A loop glutamate sits amid the site on this phage tail protein from Acetobacteraceae, with residues from both chains of an antibody Fv gathered around it. Every structure and binding effect described here is a computational prediction, not a measurement.

The target: MSINDAGLASASIGGIQQNVIAGSIKITQPGKNRERIATMQGLSPYAKVTYTFGKLSLTVQWVPGTSVTDLLSETDFTVELTTMDGRTFTFLECSFDKPYDVSIDEAQSELELTFNQLIES

The starting Fv: VH: QVQLQESGPGLVKPSQTLSLTCTVSAYSVSNIRKMNWIRQHPGKGLEWIGYINSRGLTRYNPSLKSRVTISRDTSKNQFSLKLSSVTAADTAVYYCARGLRGKQPFSWGQGTTLTVSS VL: DIQMTQSPSSLSASVGDRVTITCRASQNIKIVLAWYQQKPGKVPKPLIYSASSLQSGVPSRFSGSGSGTDFTLTISSLQPEDVATYFCHQTFNQLNTFGAGTKLELK

Structure prediction before any mutation:
């Protein structure tokens, strides 16, 4: 995925414009796995179907006045990244994997999110 | 199967504080991602009141924000809505509706009617 | 704050007609829009999520389209059981906004 190469024209997190460091973006698409069930006699004819959420890692340089703790407490929010070449990446139903530790000065945070659906337009 | 049941006084007088509860069955309130309160005035559309999420963050409709408090009680497995300084304009059916991740954006309770009258 | 303008406020149609209901958002909400059906005396029932994705158990005559600010719910061939009020709903900015509703009746 070449989103890091194109640079960002804009970013929004939870509907609020923010500055995202373009070189920091890592995306793992959500997936669906079918696995044959192994038994002592061999592979079962039954399959296990599992779903994995996508993962989005990025570094945000917070806009002054942002309530960082409120935003990081949100569940099921939208992230939108628009590249300088005009492509838009919309991440639906974003959530943090675990409670975020706010151990930095609120100027910049490294985030890891899960999301249900990525829309590229 | 998860069930949501609203309950409240049915009738309150103007200027009082409305207090409603949403009791959750067969599921822990700690695991509900977002619980919304939504009301519907007689013969009219839906108005979102606010939500509380699984981490305790609340968001409120800006038009109601000064009068609204939404809370969660894990020991009673309930959500609560308080609306202060009620008037006849607050007469409505009140719903709790939980947010779901994935295909189903809301799962609704059955609603409870509140009338504000002298 | 994001406003949702729904039209028409009411409409009448015959069985078999194609019915179209629209919503317009006051700002770009991408595809973060849902459609609900509410029959008299019943709780709202979800139909469409993410602008165009059909909820489980909803008949295929229902479809949704649009992105950005303009959205459409379509019933390809109206059935008598589709008499209801229909609402659009956005959650793009963490605040929920419903359209005012469209009351659909049979001629």
């Amino acid at each position: 995925m070449s989103i890091n190469d194109a640079g960002l024209a804009s970013a929004s997190i939870g509907g609020i414009q923010q500055n995202v460091i373009a070189g920091s973006i890592k995306i793992t698409q959500p997936g669906k796995n079918r696995e044959r069930i192994a038994t002592m006699q061999g592979l079962s004819p039954y399959a296990k179907v599992t779903y994995t959420f996508g993962k989005l890692s990025l570094t945000v340089q917070w806009v002054p006045g942002t309530s960082v703790t409120d935003l990081l407490s949100e569940t099921d929010f939208t992230v939108e990244l628009t590249t300088m070449d005009g492509r838009t990446f919309t991440f639906l139903e974003c959530s943090f994997d675990k409670p975020y530790d706010v151990s930095i000065d609120e100027a910049q945070s490294e985030l890891e999110l899960t999301f249900n659906q990525l829309i590229e337009s | 199967q998860v069930q949501l049941q609203e309950s409240g006084p049915g009738l309150v007088k103007p200027s009082q504080t409305l207090s409603l509860t949403c009791t959750v069955s067969a599921y822990s309130v700690s695991n509900i991602r977002k619980m919304n309160w939504i009301r519907q005035h007689p013969g009219k559309g839906l108005e979102w009141i606010g939500y509380i999420n699984s981490r305790g963050l609340t968001r409120y409709n800006p038009s109601l924000k000064s009068r609204v408090t939404i809370s969660r009680d894990t020991s009673k497995n309930q959500f609560s809505l308080k609306l202060s300084s009620v008037t006849a304009a607050d007469t409505a059916v009140y719903y709790c509706a939980r947010g779901l991740r994935g295909k189903q954006p809301f799962s609704w309770g059955q609603g409870t009617t509140l009338t504000v009258s002298s | 704050d994001i406003q949702m303008t729904q039209s028409p406020s009411s409409l009448s149609a015959s069985v078999g007609d194609r019915v179209t209901i629209t919503c317009r958002a006051s700002q770009n909400i991408k595809i973060v829009l849902a459609w609900y059906q509410q029959k008299p005396g019943k709780v709202p029932k979800p139909l469409i999520y993410s602008a165009s994705s059909l909820q489980s158990g909803v008949p295929s005559r229902f479809s949704g389209s649009g992105s950005g600010t303009d959205f459409t719910l379509t019933i390809s061939s109206l059935q008598p059981e589709d008499v209801a009020t229909y609402f659009c709903h956005q959650t793009f900015n963490q605040l929920n906004t419903f359209g005012a509703g469209t009351k659909l009746e049979l001629k």

H: and L: mark the binder's heavy and light chains, numbered sequentially along each; unprefixed residues belong to the target. That glutamate is E74, and the starting Fv is our first lead.

## H:Y51, H:R59 and L:V32

The first variant is H:Y51→R + H:R59→Y + L:V32→F. In CDR-H2, H:Y51 hydrogen-bonds to E74 and H:R59 forms a salt bridge with it; L:V32 grazes T78 and L92. This binder is predicted to bind far less avidly than the current lead. No reliable pose emerges. Swapping tyrosine and arginine keeps the net charge, so placement may matter, though the bulkier L:F32 could also be responsible.

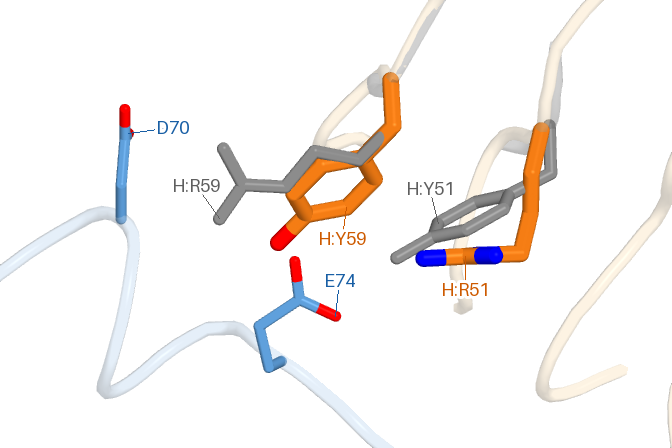
H:R59→Y and H:Y51→R, overlaid on the earlier pose near D70 and E74, with old side chains gray, new ones orange and target residues blue. Only one of the repeated predictions is pictured each time, with dashes for its possible hydrogen bonds; the text counts only contacts that most of the models share.

## H:R33, H:R55 and H:R59

H:R33→W + H:R55→L + H:R59→L replaces three arginines. H:R33 pairs with D76 and H:R59 with E74, while H:R55 rests on S73 and T75 and hydrogen-bonds to the F96 backbone. We expect much weaker binding. The complex cannot be modelled confidently, plausibly because the acidic loop loses so much countercharge.

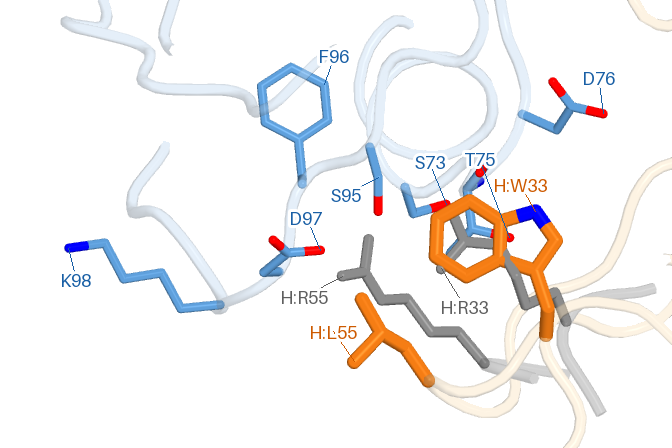
H:R55→L and H:R33→W, with S73, T75, D76 and F96.

## H:Y51

H:Y51→L changes only the tyrosine that hydrogen-bonds to E74. Bearing this mutation, the binder is predicted to bind less strongly. Its placement is uncertain, but leucine is shorter and has no hydroxyl to offer the carboxylate.

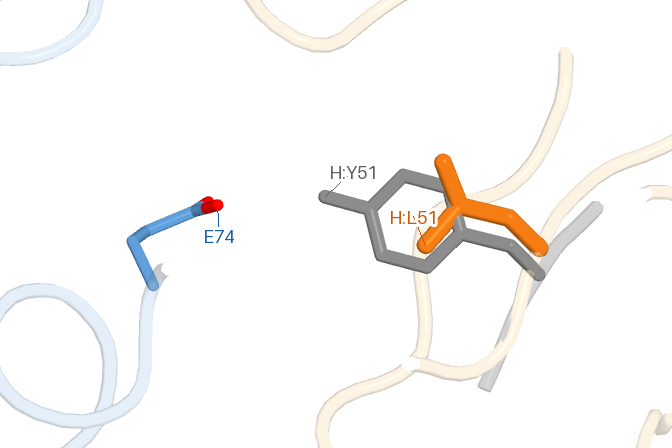
H:Y51→L beside E74.

## L:F92

L:F92→Y adds a hydroxyl to the CDR-L3 ring lying against T78. The modelled binder engages the target about as before. Tyrosine keeps that packing and hydrogen-bonds to E80, but among other shifts H:R33 loses its salt bridge to D76, so gains and losses may cancel. The lead stays.

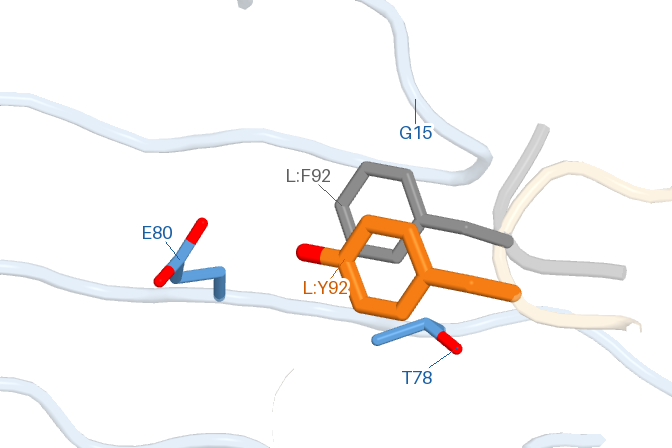
L:F92→Y with G15, T78 and E80.

## H:R55 and L:F92

H:R55→G + L:F92→I removes the side chain touching S73, T75 and F96, and the ring on T78. Predicted avidity roughly matches the current lead, which stands. Glycine makes no lasting contact, L:I92 hydrogen-bonds to T78 through its backbone, and H:R101 picks up D97. Apparently neither original side chain is indispensable here.

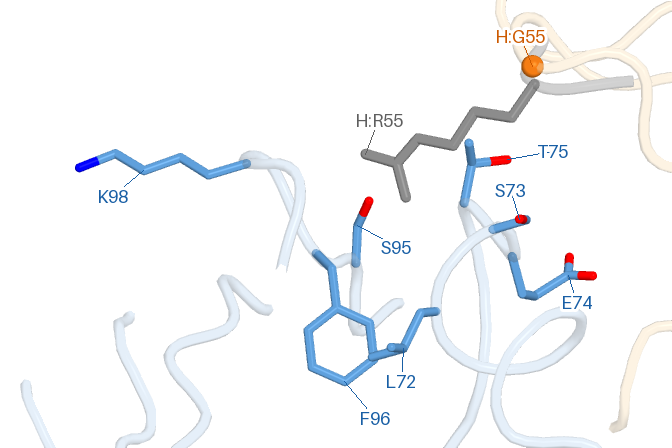
H:R55→G with S73, T75, F96 and their neighbors.

## H:L57

H:L57→V shortens a CDR-H2 residue nestled against D70, S73 and E74. The calculation points to weaker binding. There is no dependable pose to inspect; I suspect the short, branched valine cannot reach across that surface.

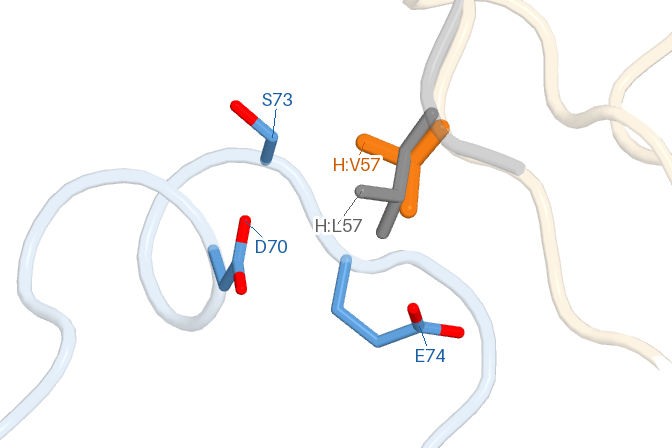
H:L57→V with D70, S73 and E74.

## H:Y51, H:R55 and L:N93

In H:Y51→K + H:R55→L + L:N93→S, the outgoing tyrosine bonds to E74, the arginine meets S73, T75 and F96, and the asparagine only brushes G14. With these mutations, predicted binding falls sharply and no convincing complex forms. Losing H:Y51 is a reasonable suspect, given the leucine result, but the three effects cannot be separated.

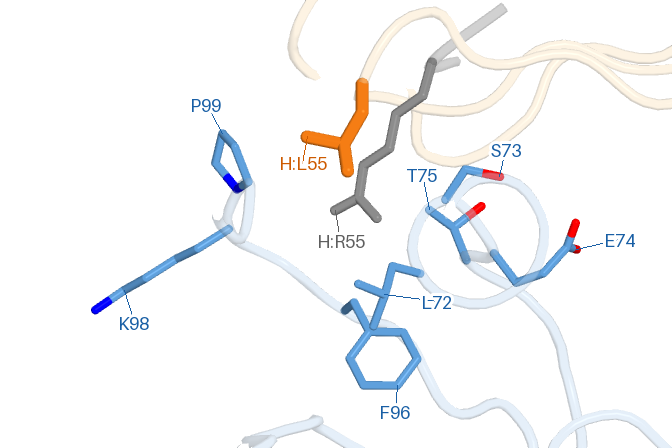
H:R55→L with S73, T75, F96 and surrounding residues.

## H:L57, H:G102 and L:N93

Next comes H:L57→K + H:G102→K + L:N93→R. The leucine lies on D70, S73 and E74, the CDR-H3 glycine bonds to E93 through its backbone, and the asparagine skims G14. The binder is now predicted to bind more readily, and it becomes the current lead.

H:K57 still packs against S73 and E74 while pairing with D70, H:K102 retains the backbone bond, and L:R93 forms a salt bridge with E80. H:K34 also gains one with D76. Added positive charge probably suits this acidic face, although no single mutation can claim the gain.

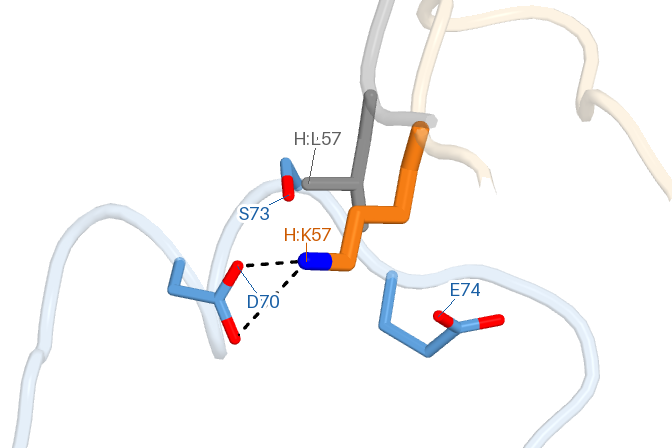
H:L57→K with D70, S73 and E74.

## H:R55, H:R101 and L:Q94

H:R55→Q + H:R101→Y + L:Q94→R touches three loops. In the new lead, H:R55 bonds to the L72, E74 and F96 backbones, H:R101 leans on F53, and L:Q94 bonds to E74 and contacts F77. Expected avidity is far below the current lead's. Without a trustworthy pose the cause stays open; lost heavy-chain charge and crowding by L:R94 are both possible.

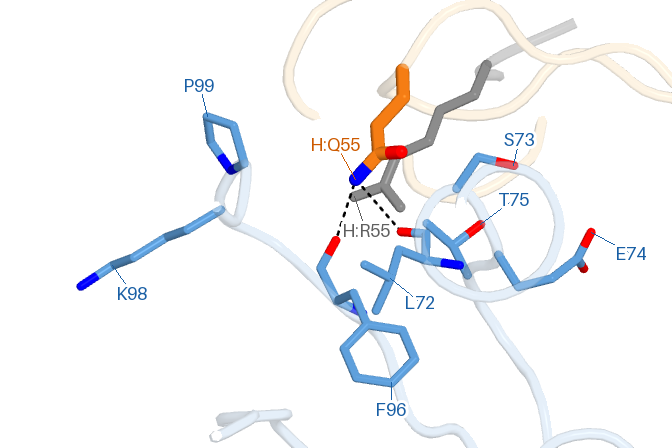
H:R55→Q with L72, E74, F96 and nearby residues.

## H:R55, H:R59 and L:R93

H:R55→M + H:R59→K + L:R93→Y alters the arginine bonding to the target backbone, the one now bridging D70 and E74, and the one paired with E80. Binding is predicted to be much weaker, and the pose is unresolved. Two positive charges are gone, and lysine may not span two carboxylates as arginine does.

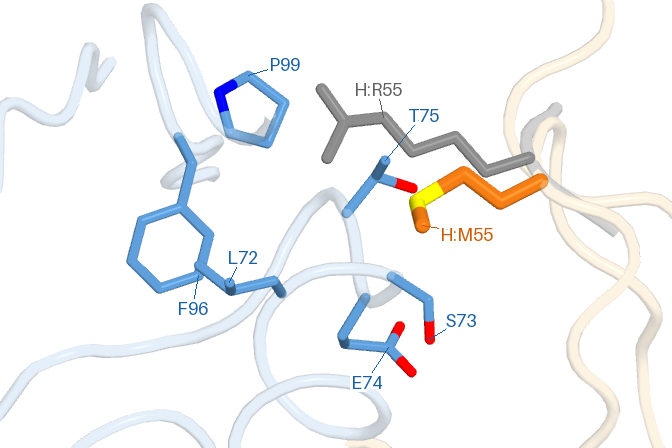
H:R55→M, overlaid on the earlier pose near L72, E74 and F96.

## H:K57 and L:F92

H:K57→L + L:F92→Y changes the lysine paired with D70 and the ring now covering T78, T90 and L92. So modified, the binder is expected to bind with essentially unchanged strength, and the lead stays. Leucine keeps the S73 and E74 packing without the salt bridge, while tyrosine again reaches E80. Either that bond compensates, or the lysine's charge contributes little.

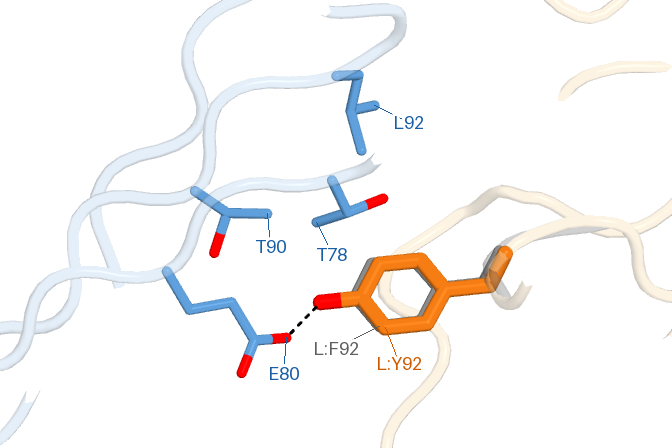
L:F92→Y with T78, E80, T90 and L92.

## H:R59

H:R59→I replaces just the arginine bridging D70 and E74. The binder is predicted to bind far less readily. No credible pose remains, presumably because isoleucine leaves both carboxylates short of a partner. This mutation alone shows how much the model relies on H:R59.

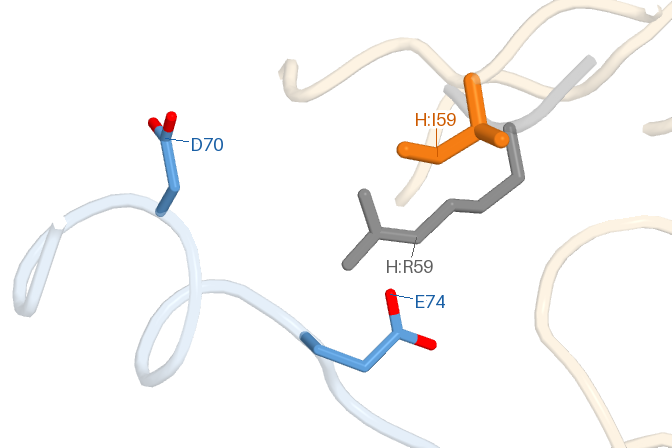
H:R59→I with D70 and E74.

## H:S54

H:S54→Y enlarges a CDR-H2 serine that scarcely meets T75. This binder should, by the prediction, bind much less avidly than the current lead. Its pose is undetermined, and so faint an original contact explains little; perhaps there is no room for a ring.

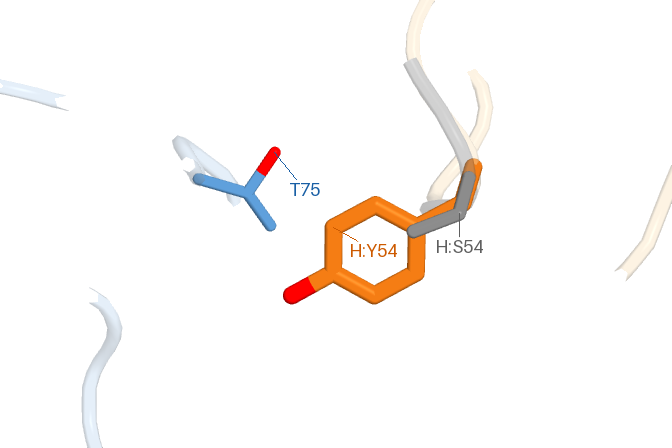
H:S54→Y, overlaid on the earlier pose beside T75.

## H:S54 and L:K30

H:S54→N + L:K30→V combines that serine by T75 with a CDR-L1 lysine that pairs with E80 and lies on T90 and I119. The variant is expected to show stronger binding and becomes the current lead. Asparagine still only grazes T75, and valine packs against I119. The lost salt bridge may be affordable because L:R93 already serves E80, but the contacts do not reveal which mutation helps.

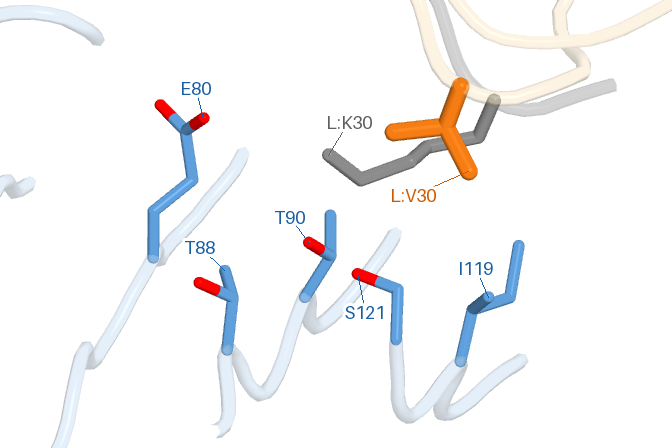
L:K30→V with E80, T90, I119 and their neighbors.

## L:Q94

L:Q94→L replaces a glutamine that hydrogen-bonds to E74 and the T75 backbone and packs on E74 and F77. Carrying leucine, the binder is predicted to bind more strongly, and we keep it. The packing survives without those hydrogen bonds, while H:R55 gains a bond to S95 and H:R59 one to the D70 backbone. Leucine likely suits the F77 ring better, and E74 still has polar partners in H:Y51 and H:R59.

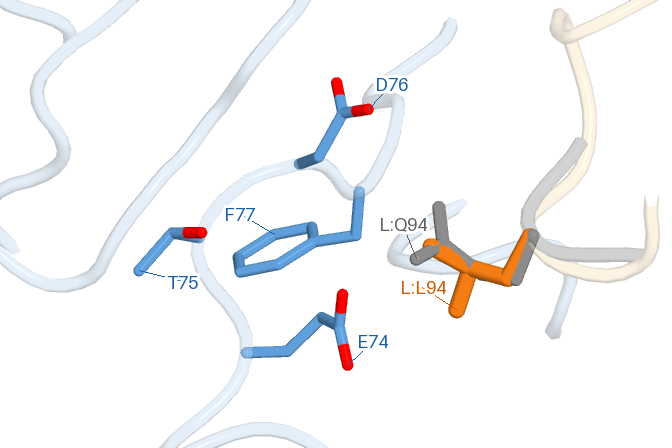
L:Q94→L with E74, T75, D76 and F77.

## What this target wants

The best design carries H:S54→N + H:L57→K + H:G102→K + L:K30→V + L:N93→R + L:Q94→L. It is predicted to bind far better than the start, with moderate confidence in the modelled interface.

Its sequence: VH: QVQLQESGPGLVKPSQTLSLTCTVSAYSVSNIRKMNWIRQHPGKGLEWIGYINNRGKTRYNPSLKSRVTISRDTSKNQFSLKLSSVTAADTAVYYCARGLRKKQPFSWGQGTTLTVSS VL: DIQMTQSPSSLSASVGDRVTITCRASQNIVIVLAWYQQKPGKVPKPLIYSASSLQSGVPSRFSGSGSGTDFTLTISSLQPEDVATYFCHQTFRLLNTFGAGTKLELK

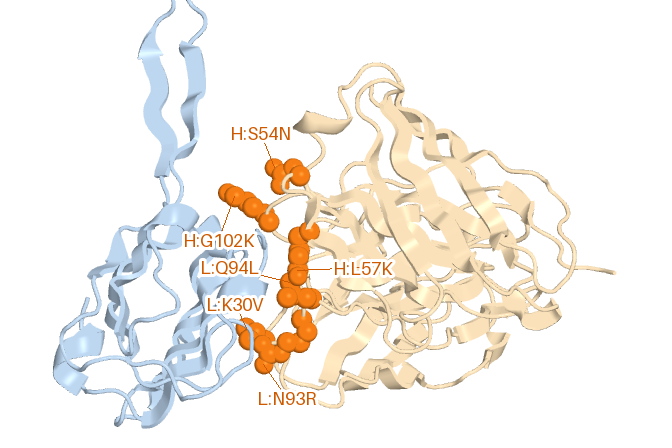
The final complex, with the target pale blue, the binder pale orange and side chains that differ from the start as orange spheres.

The predictions favor positive and hydrogen-bonding side chains over the acidic residues. The firmest requirements are arginine at H:59 for D70 and E74, and tyrosine at H:51 for E74. H:R33, H:K34 and H:K103 meet D76, H:R101 meets E93 and L:R93 meets E80, though their individual worth is untested. H:57 appears to need reach, from leucine or lysine.

On the light chain, the models favor nonpolar packing: leucine at L:94 against F77 and, less certainly, valine at L:30 against T90 and I119. L:92 is permissive, as H:55 seems to be in the starting design. Avoid aliphatic replacements at H:51 and H:59, a short branched residue at H:57, a bulky ring at H:54, and stripping several arginines at once.